The target is a TonB C-terminal domain-containing protein from an Acidobacteriota bacterium.

Target sequence: MGDSLFRFAELGEEPLPGELTAPVAVEKVDPAYPPDLIRNGVEGVVMLYAVIHSDGTVGDVRILRGIQDRLDQNARRALEQWRFHPARKNGAPVDLEAVVRIPFKARRLPF

Starting binder sequence: MIFKDYELKKGEQIEIKLKPGRYLFEFEVGGKTLSASIVIEEDSNFYVEVDEDGIFTAYFKKDDDYFYLFNFFYKI

Every structure here is predicted, and every binding outcome is computed from those structures rather than measured.

What does the binder mutation Y68→M do in the first trial?

Predicted binding is essentially unchanged. With either tyrosine or methionine at this position in strand 7, the binder cannot be placed reliably on the target, so there are no contacts to compare. The starting design remains the current lead.

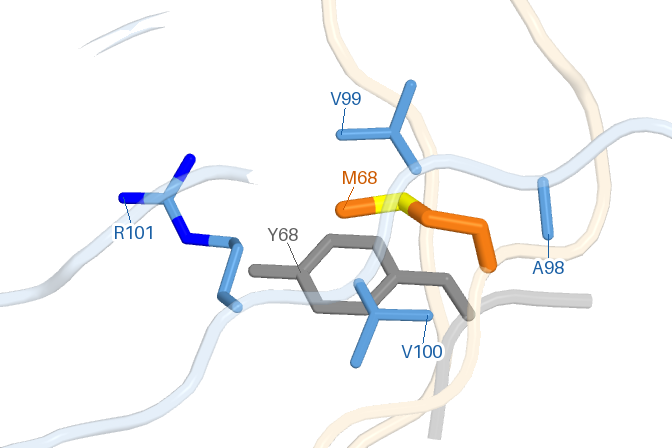
Y68→M near target A98, V99, V100 and R101, with the old side chain gray, the new one orange and target residues blue. In every panel, a dashed line is a polar contact in that particular model; the discussion ignores those that don't recur across predictions.

What about F3→L, in the binder's opening loop?

The result is level by the score. Trading an aromatic ring for a smaller hydrophobic side chain leaves the binder's placement uncertain, and the mutation is dropped.

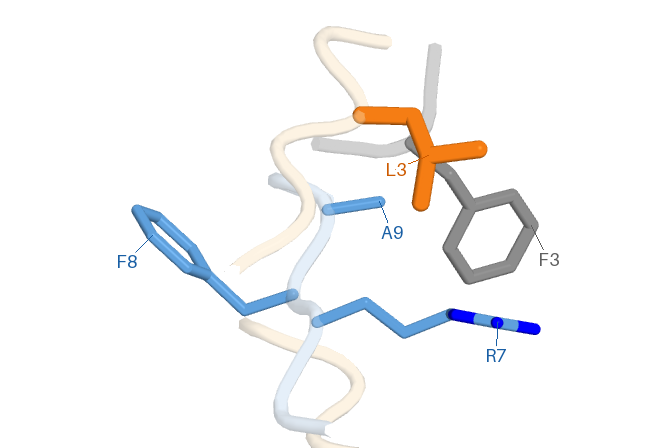
F3→L beside target R7, F8 and A9.

How does S37→R in strand 4 fare?

It gives a better predicted binder, which becomes the current lead. The complex now has a well-defined arrangement: binder R37 lies against target L11, L16 and E19, hydrogen-bonds to the backbone of P17 and pairs its own backbone with L20. Arginine's long stem and polar tip plausibly suit this target loop by reaching groups that serine cannot.

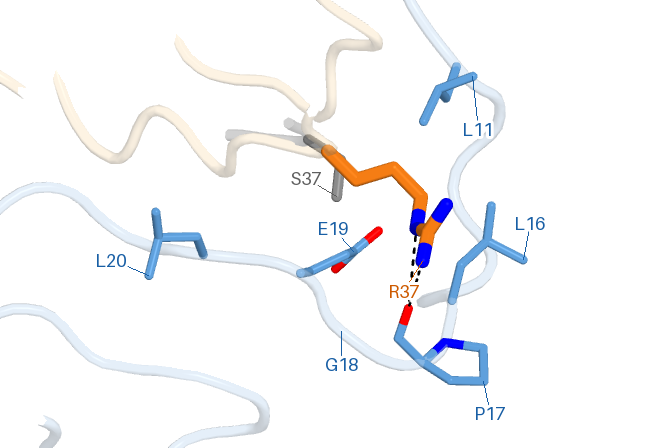
S37→R with target L11 and L16 through L20.

What happens when F3→W, D65→Y and Y68→M come together?

They are predicted to strengthen binding, and all three are carried forward. Binder W3 covers target R7, F8 and A9, as phenylalanine did. Binder Y65, whose predecessor only grazed target P103, settles against target K28 and W82, which binder Y68 used to touch. Binder M68 instead contacts target V99 and pairs with its backbone. This end of the binder appears to rearrange, and no single mutation can take the credit.

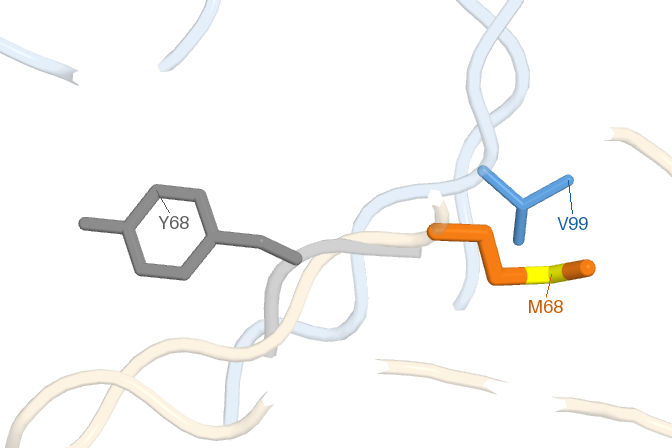
Y68→M beside target V99, with the old binder laid onto the new pose.

How do D5→E, L8→Y and F25→Y, in strands 1 and 3, compare with the current lead?

The variant is inferior by the score and is set aside. Binder E5 adds a salt bridge to target R7, and binder Y25 keeps its predecessor's contacts with target F6 and F8. Binder Y8 lies along target S4, L5 and F6 but lacks leucine's backbone hydrogen bond to S4. Disturbed strand pairing or a hydroxyl among hydrophobic rings could be responsible.

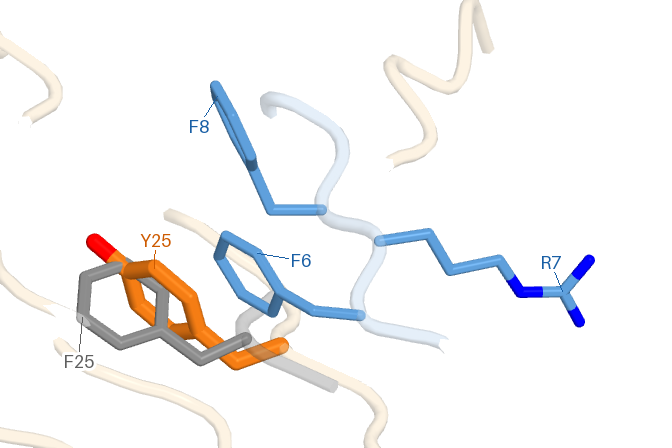
F25→Y with target F6, R7 and F8.

What is the effect of D51→K, D53→N and M68→E?

Predicted binding stays about the same, so the current lead stands. Binder positions 51 and 53 give up their salt bridges to target R65. Binder E68 keeps the contacts with target V99 and forms a salt bridge to target R101, while binder E49 loses its own. Gains and losses may cancel, or these charge pairs may contribute little.

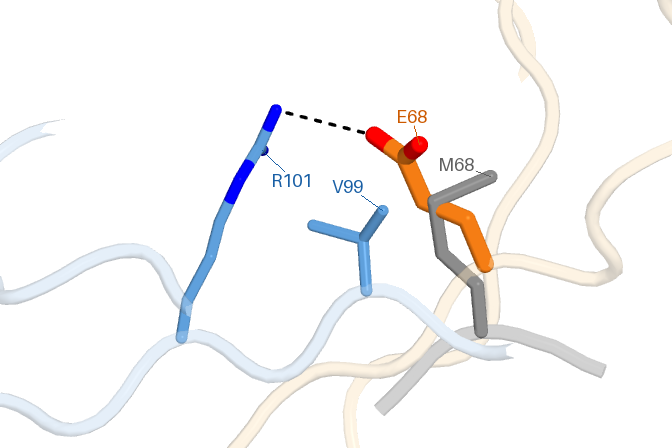
M68→E with target V99 and R101.

What does V39→T do on its own?

It makes a poorer predicted binder and is not kept. Binder V39, in strand 4, rests against target E19 and pairs its backbone with L20, whereas the threonine variant has no dependable placement. Since the two side chains are nearly the same shape, the result suggests that nonpolar character matters here.

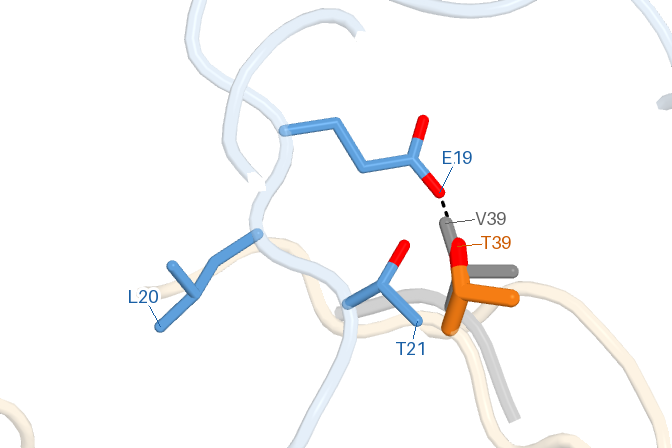
V39→T near target E19, L20 and T21.

And E28→Q, in strand 3?

It ties with the current lead by the score and is left out. Glutamine touches target L5 and hydrogen-bonds to it through the backbone, just as glutamate does. Neither interaction needs a negative charge, which probably explains the tolerance.

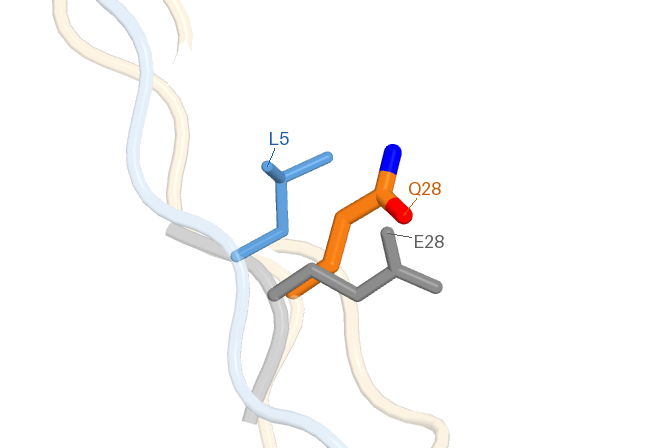
E28→Q beside target L5.

How does the binder respond to E7→Q, I38→M and N71→D?

There is no appreciable change in predicted binding, and none is retained. Binder Q7 only brushes target L5, where glutamate made fuller contact, while binder M38 takes over isoleucine's contact with target L20. Binder position 71, a loop residue at the fringe of the interface, now puts a negative charge near target E97, with no evident net cost in this combination.

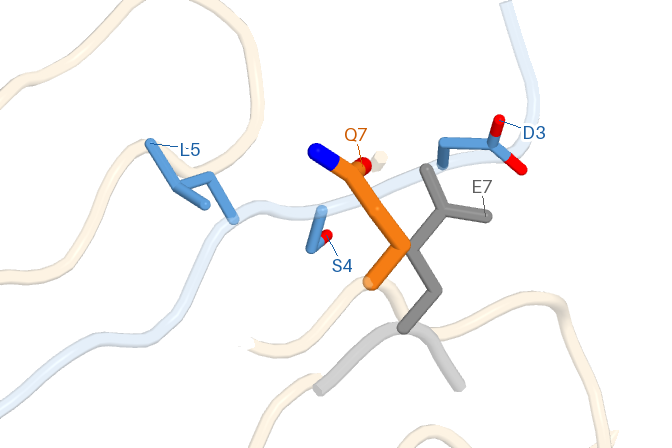
E7→Q near target D3, S4 and L5.

What comes of I2→F, D64→M and L69→D?

This set is predicted to weaken binding and is discarded. Binder position 2 stays peripheral, and binder M64 gains contact with target P103 and a backbone hydrogen bond to R101. In strand 7, however, binder L69 leaned on target A22, and aspartate finds no lasting partner. Losing that hydrophobic contact is one plausible cause.

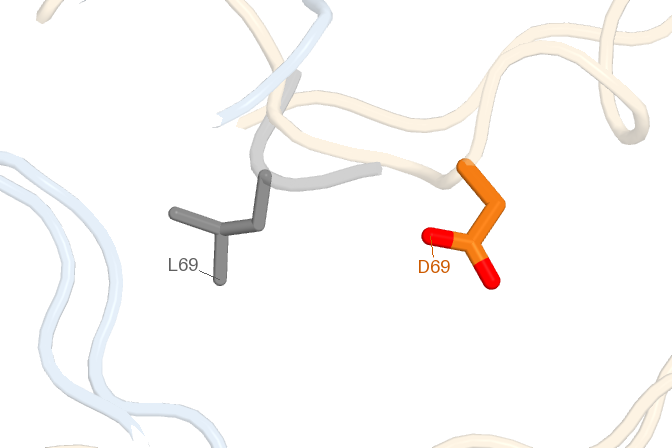
L69→D, with the old binder laid onto the new pose and no target residue close enough to draw.

Where do Y59→W, F67→I and F72→Y take the design?

It becomes a far better predicted binder and takes over as the current lead. In strand 6, binder W59 touches target V99 as well as the R101 that tyrosine reached. In strand 7, binder I67 nestles against target F84, A98 and V100, whereas phenylalanine only skimmed the surface. Binder position 72 has no consistent contact before or after. A closer hydrophobic fit along the target strand probably outweighs the lost contacts with target M47, L64 and R65, though the mutations' shares cannot be separated.

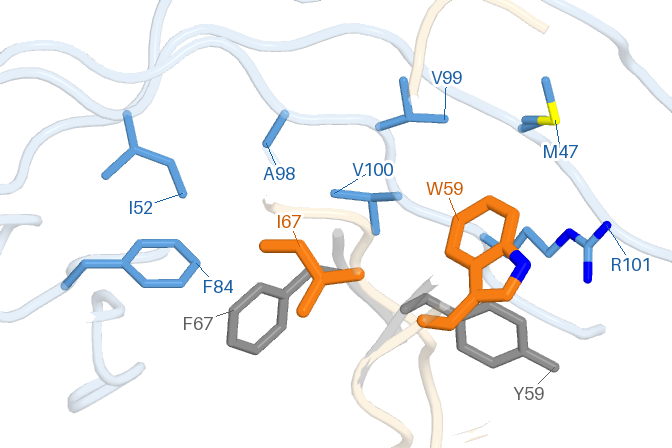
F67→I and Y59→W with target residues including F84, A98, V99, V100 and R101.

What do F27→L, E28→K and V48→A do together?

The variant is far inferior by the score, so the current lead is unchanged. Binder L27 loses the ring's contact with target F6, although binder A48 still touches that residue as valine did. Binder K28 keeps its backbone pairing with target L5 but brings a positive charge near target R7. Thinner packing and repulsion may both contribute.

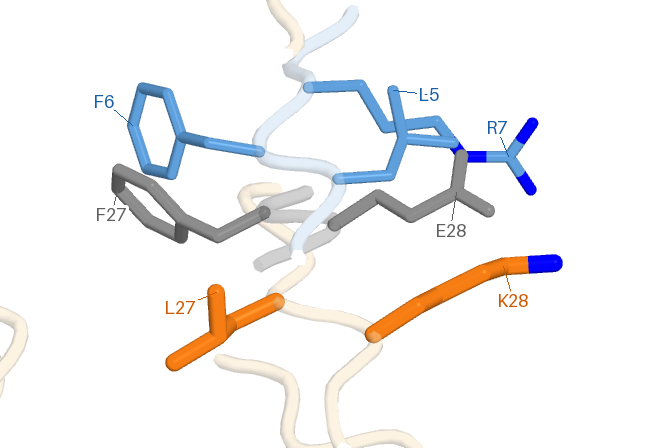
E28→K and F27→L with target L5, F6 and R7.

What if E28→K is combined with E26→D and R37→M?

Binding is predicted to weaken sharply, and the set is rejected. Binder D26 preserves the salt bridge to target R7, and binder K28 still pairs with target L5. Binder M37 lies on the same target loop as arginine but loses the hydrogen bond to target P17. That fits a role for arginine's polar tip, but E28→K, shared with the previous trial, is also suspect.

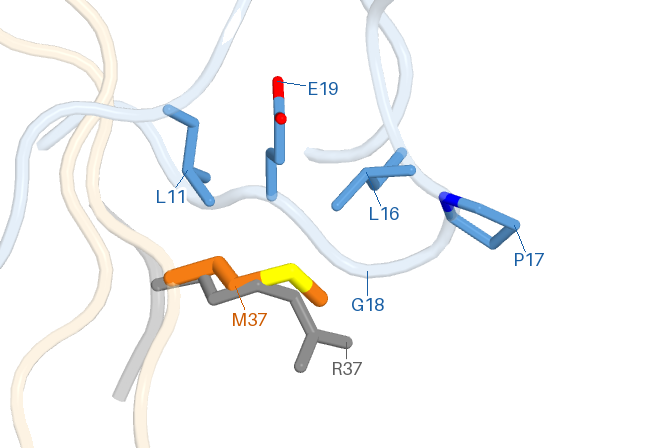
R37→M with target L11, L16, P17, G18 and E19.

How does a trial of R22→W, E26→D and I67→V turn out?

It yields a much poorer predicted binder, which is dropped. The complex can no longer be modelled with confidence, so only the old contacts offer clues. Binder R22 hydrogen-bonded to the backbone of target G12 and E14 and formed a salt bridge with E19, a network tryptophan is unlikely to reproduce. The other mutations shorten side chains that met target R7 and the patch around target F84.

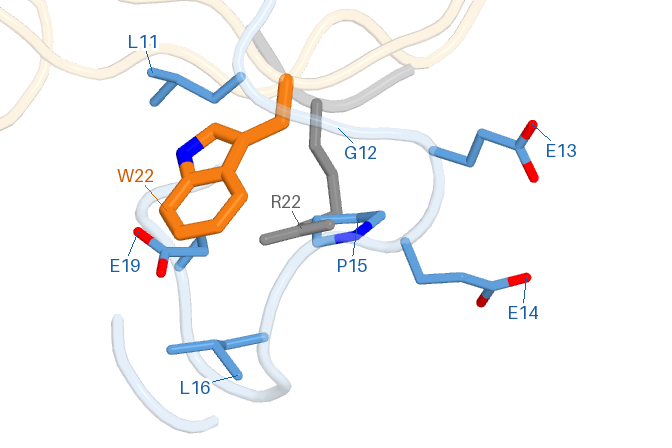
R22→W near target L11 through L16 and E19.

What follows from M1→R, E7→L and E41→Q?

Predicted binding falls steeply, and none is adopted. Binder R1 adds contact with target L11, and binder L7 sits against target D3 and L5 more fully than glutamate. Binder Q41 still touches target T21 but loses the salt bridge to R88. Elsewhere, binder E42 and W59 part from target V24 and V99, respectively. These losses may matter, though they do not clearly explain so large a drop.

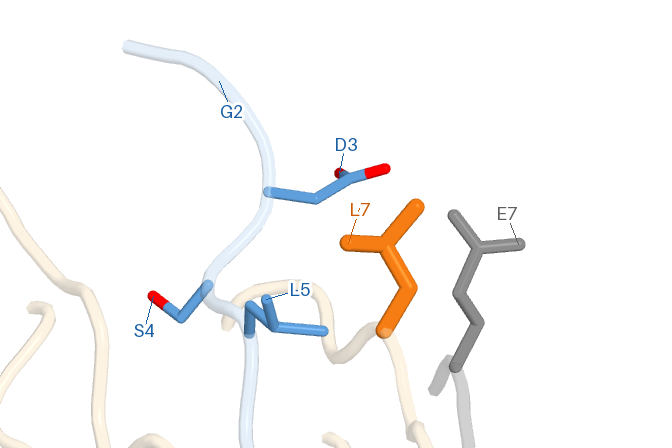
E7→L with target G2, D3, S4 and L5.

What about L8→W, L18→F and E41→N?

By the score, this design is greatly inferior, and it goes no further. Binder W8 keeps its backbone bond to target S4 while spreading over S4, L5 and F6, and binder F18 reaches target F6 as well as F8. Binder N41 loses the salt bridge to target R88 and most contact with T21. Both trials replacing binder E41 fare badly, hinting that its charge helps, but neither isolates it.

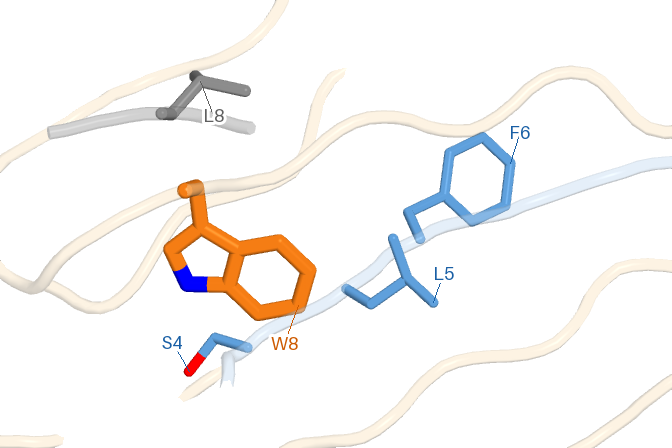
L8→W with target S4, L5 and F6.

How do F25→I, V39→K and G54→F perform?

They are predicted to weaken binding considerably and are not kept. Binder position 25 shifts from target F8 to F6, and binder F54 finds target M47 where glycine had no regular partner. Binder K39 still touches target E19 and T21 but loses valine's backbone bond to A22. As with threonine, a more polar residue here may unsettle strand 4, although the other mutations could share the blame.

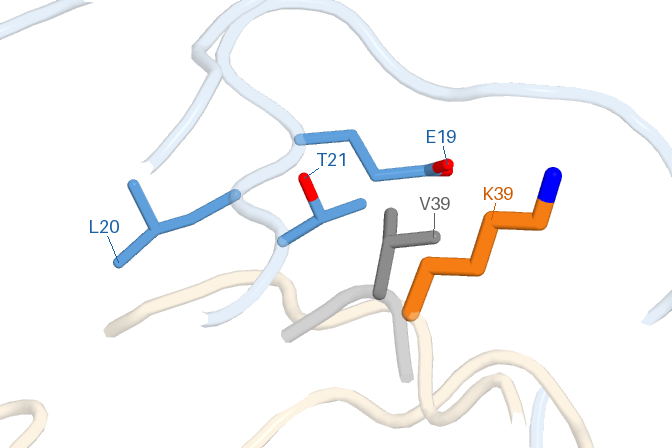
V39→K with target E19, L20 and T21.

What happens with E7→Y and F56→L?

The pair is superior by the score and joins the current lead. Binder Y7 rests against target D3 and L5, in a segment glutamate hardly reached, and nearby binder D5 gains a salt bridge to target R7. Binder L56 gives up phenylalanine's packing against target S4 and F6. The gains in strand 1 may outweigh that loss, but leucine at binder position 7 made similar contacts in a losing combination, so they do not guarantee improvement.

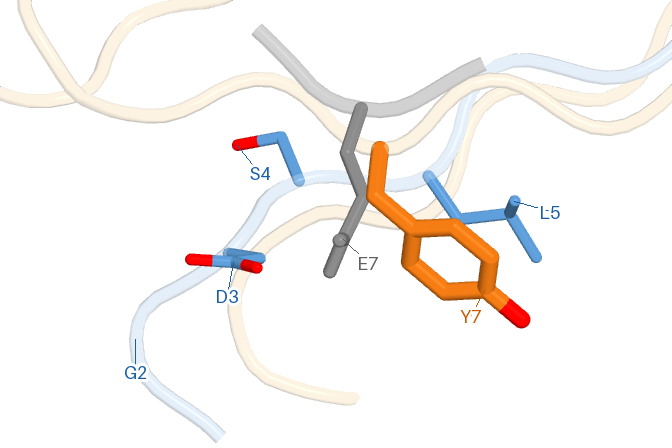
E7→Y with target G2, D3, S4 and L5.

What does F70→P do in the loop after strand 7?

It produces a far poorer predicted binder and is discarded. Binder F70 touches target E97 and shares a backbone hydrogen bond with it, while proline loses both interactions and meets target L20 and L96 instead. Proline has no amide hydrogen and restricts the backbone, so it probably disrupts the strand pairing. The backbone bond between binder V39 and target A22 also disappears.

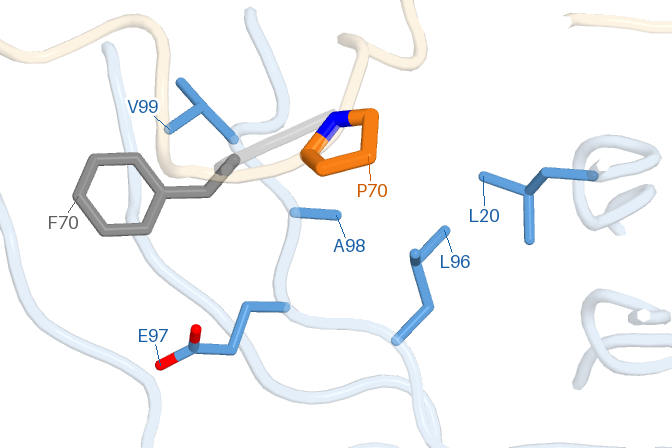
F70→P with target L20, L96, E97, A98 and V99.

Which design is best overall?

It carries F3→W, E7→Y, S37→R, F56→L, Y59→W, D65→Y, F67→I, Y68→M and F72→Y. It is a far better predicted binder than the start, with a confidently modelled interface.

Final binder sequence: MIWKDYYLKKGEQIEIKLKPGRYLFEFEVGGKTLSARIVIEEDSNFYVEVDEDGILTAWFKKDDYYIMLFNYFYKI

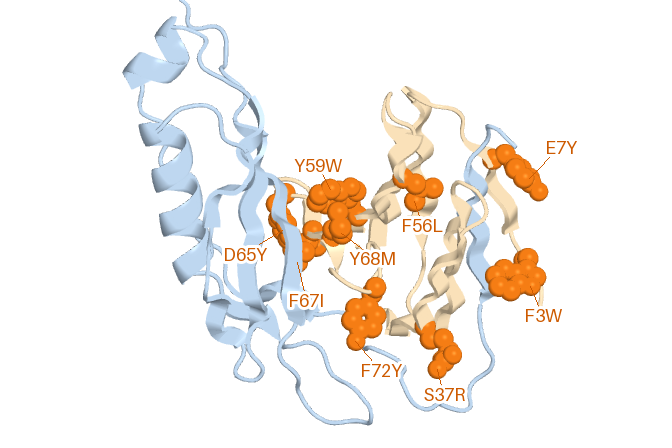
The whole final complex, with the target pale blue, the binder pale orange and side chains that differ from the start as orange spheres.

What does this target want from a binder?

The predictions favor backbone pairing along three target stretches, supported by well-fitted side chains. Along target S4 to L11, binder strands 1 and 3 supply the pairing. Aromatic binder residues W3, Y6, Y7, F25 and F27 cover the region of target L5, F6 and F8, while acidic binder D5 and E26 meet target R7.

Along the target loop running to A22, the predictions favor arginines at binder positions 22 and 37 for packing and hydrogen bonds, nonpolar valine at 39, and possibly glutamate at 41.

Along target E97 to R101 and its neighbors, they favor aromatic binder W59 and Y65, aliphatic I67 and L69, and a backbone free to hydrogen-bond at 70.

Single mutations give the clearest predicted guidance for the binder: keep R37, and avoid threonine at 39 and proline at 70. Combined mutations argue more tentatively against a positive charge near target R7, smaller side chains around target F6, and an acid at binder position 69.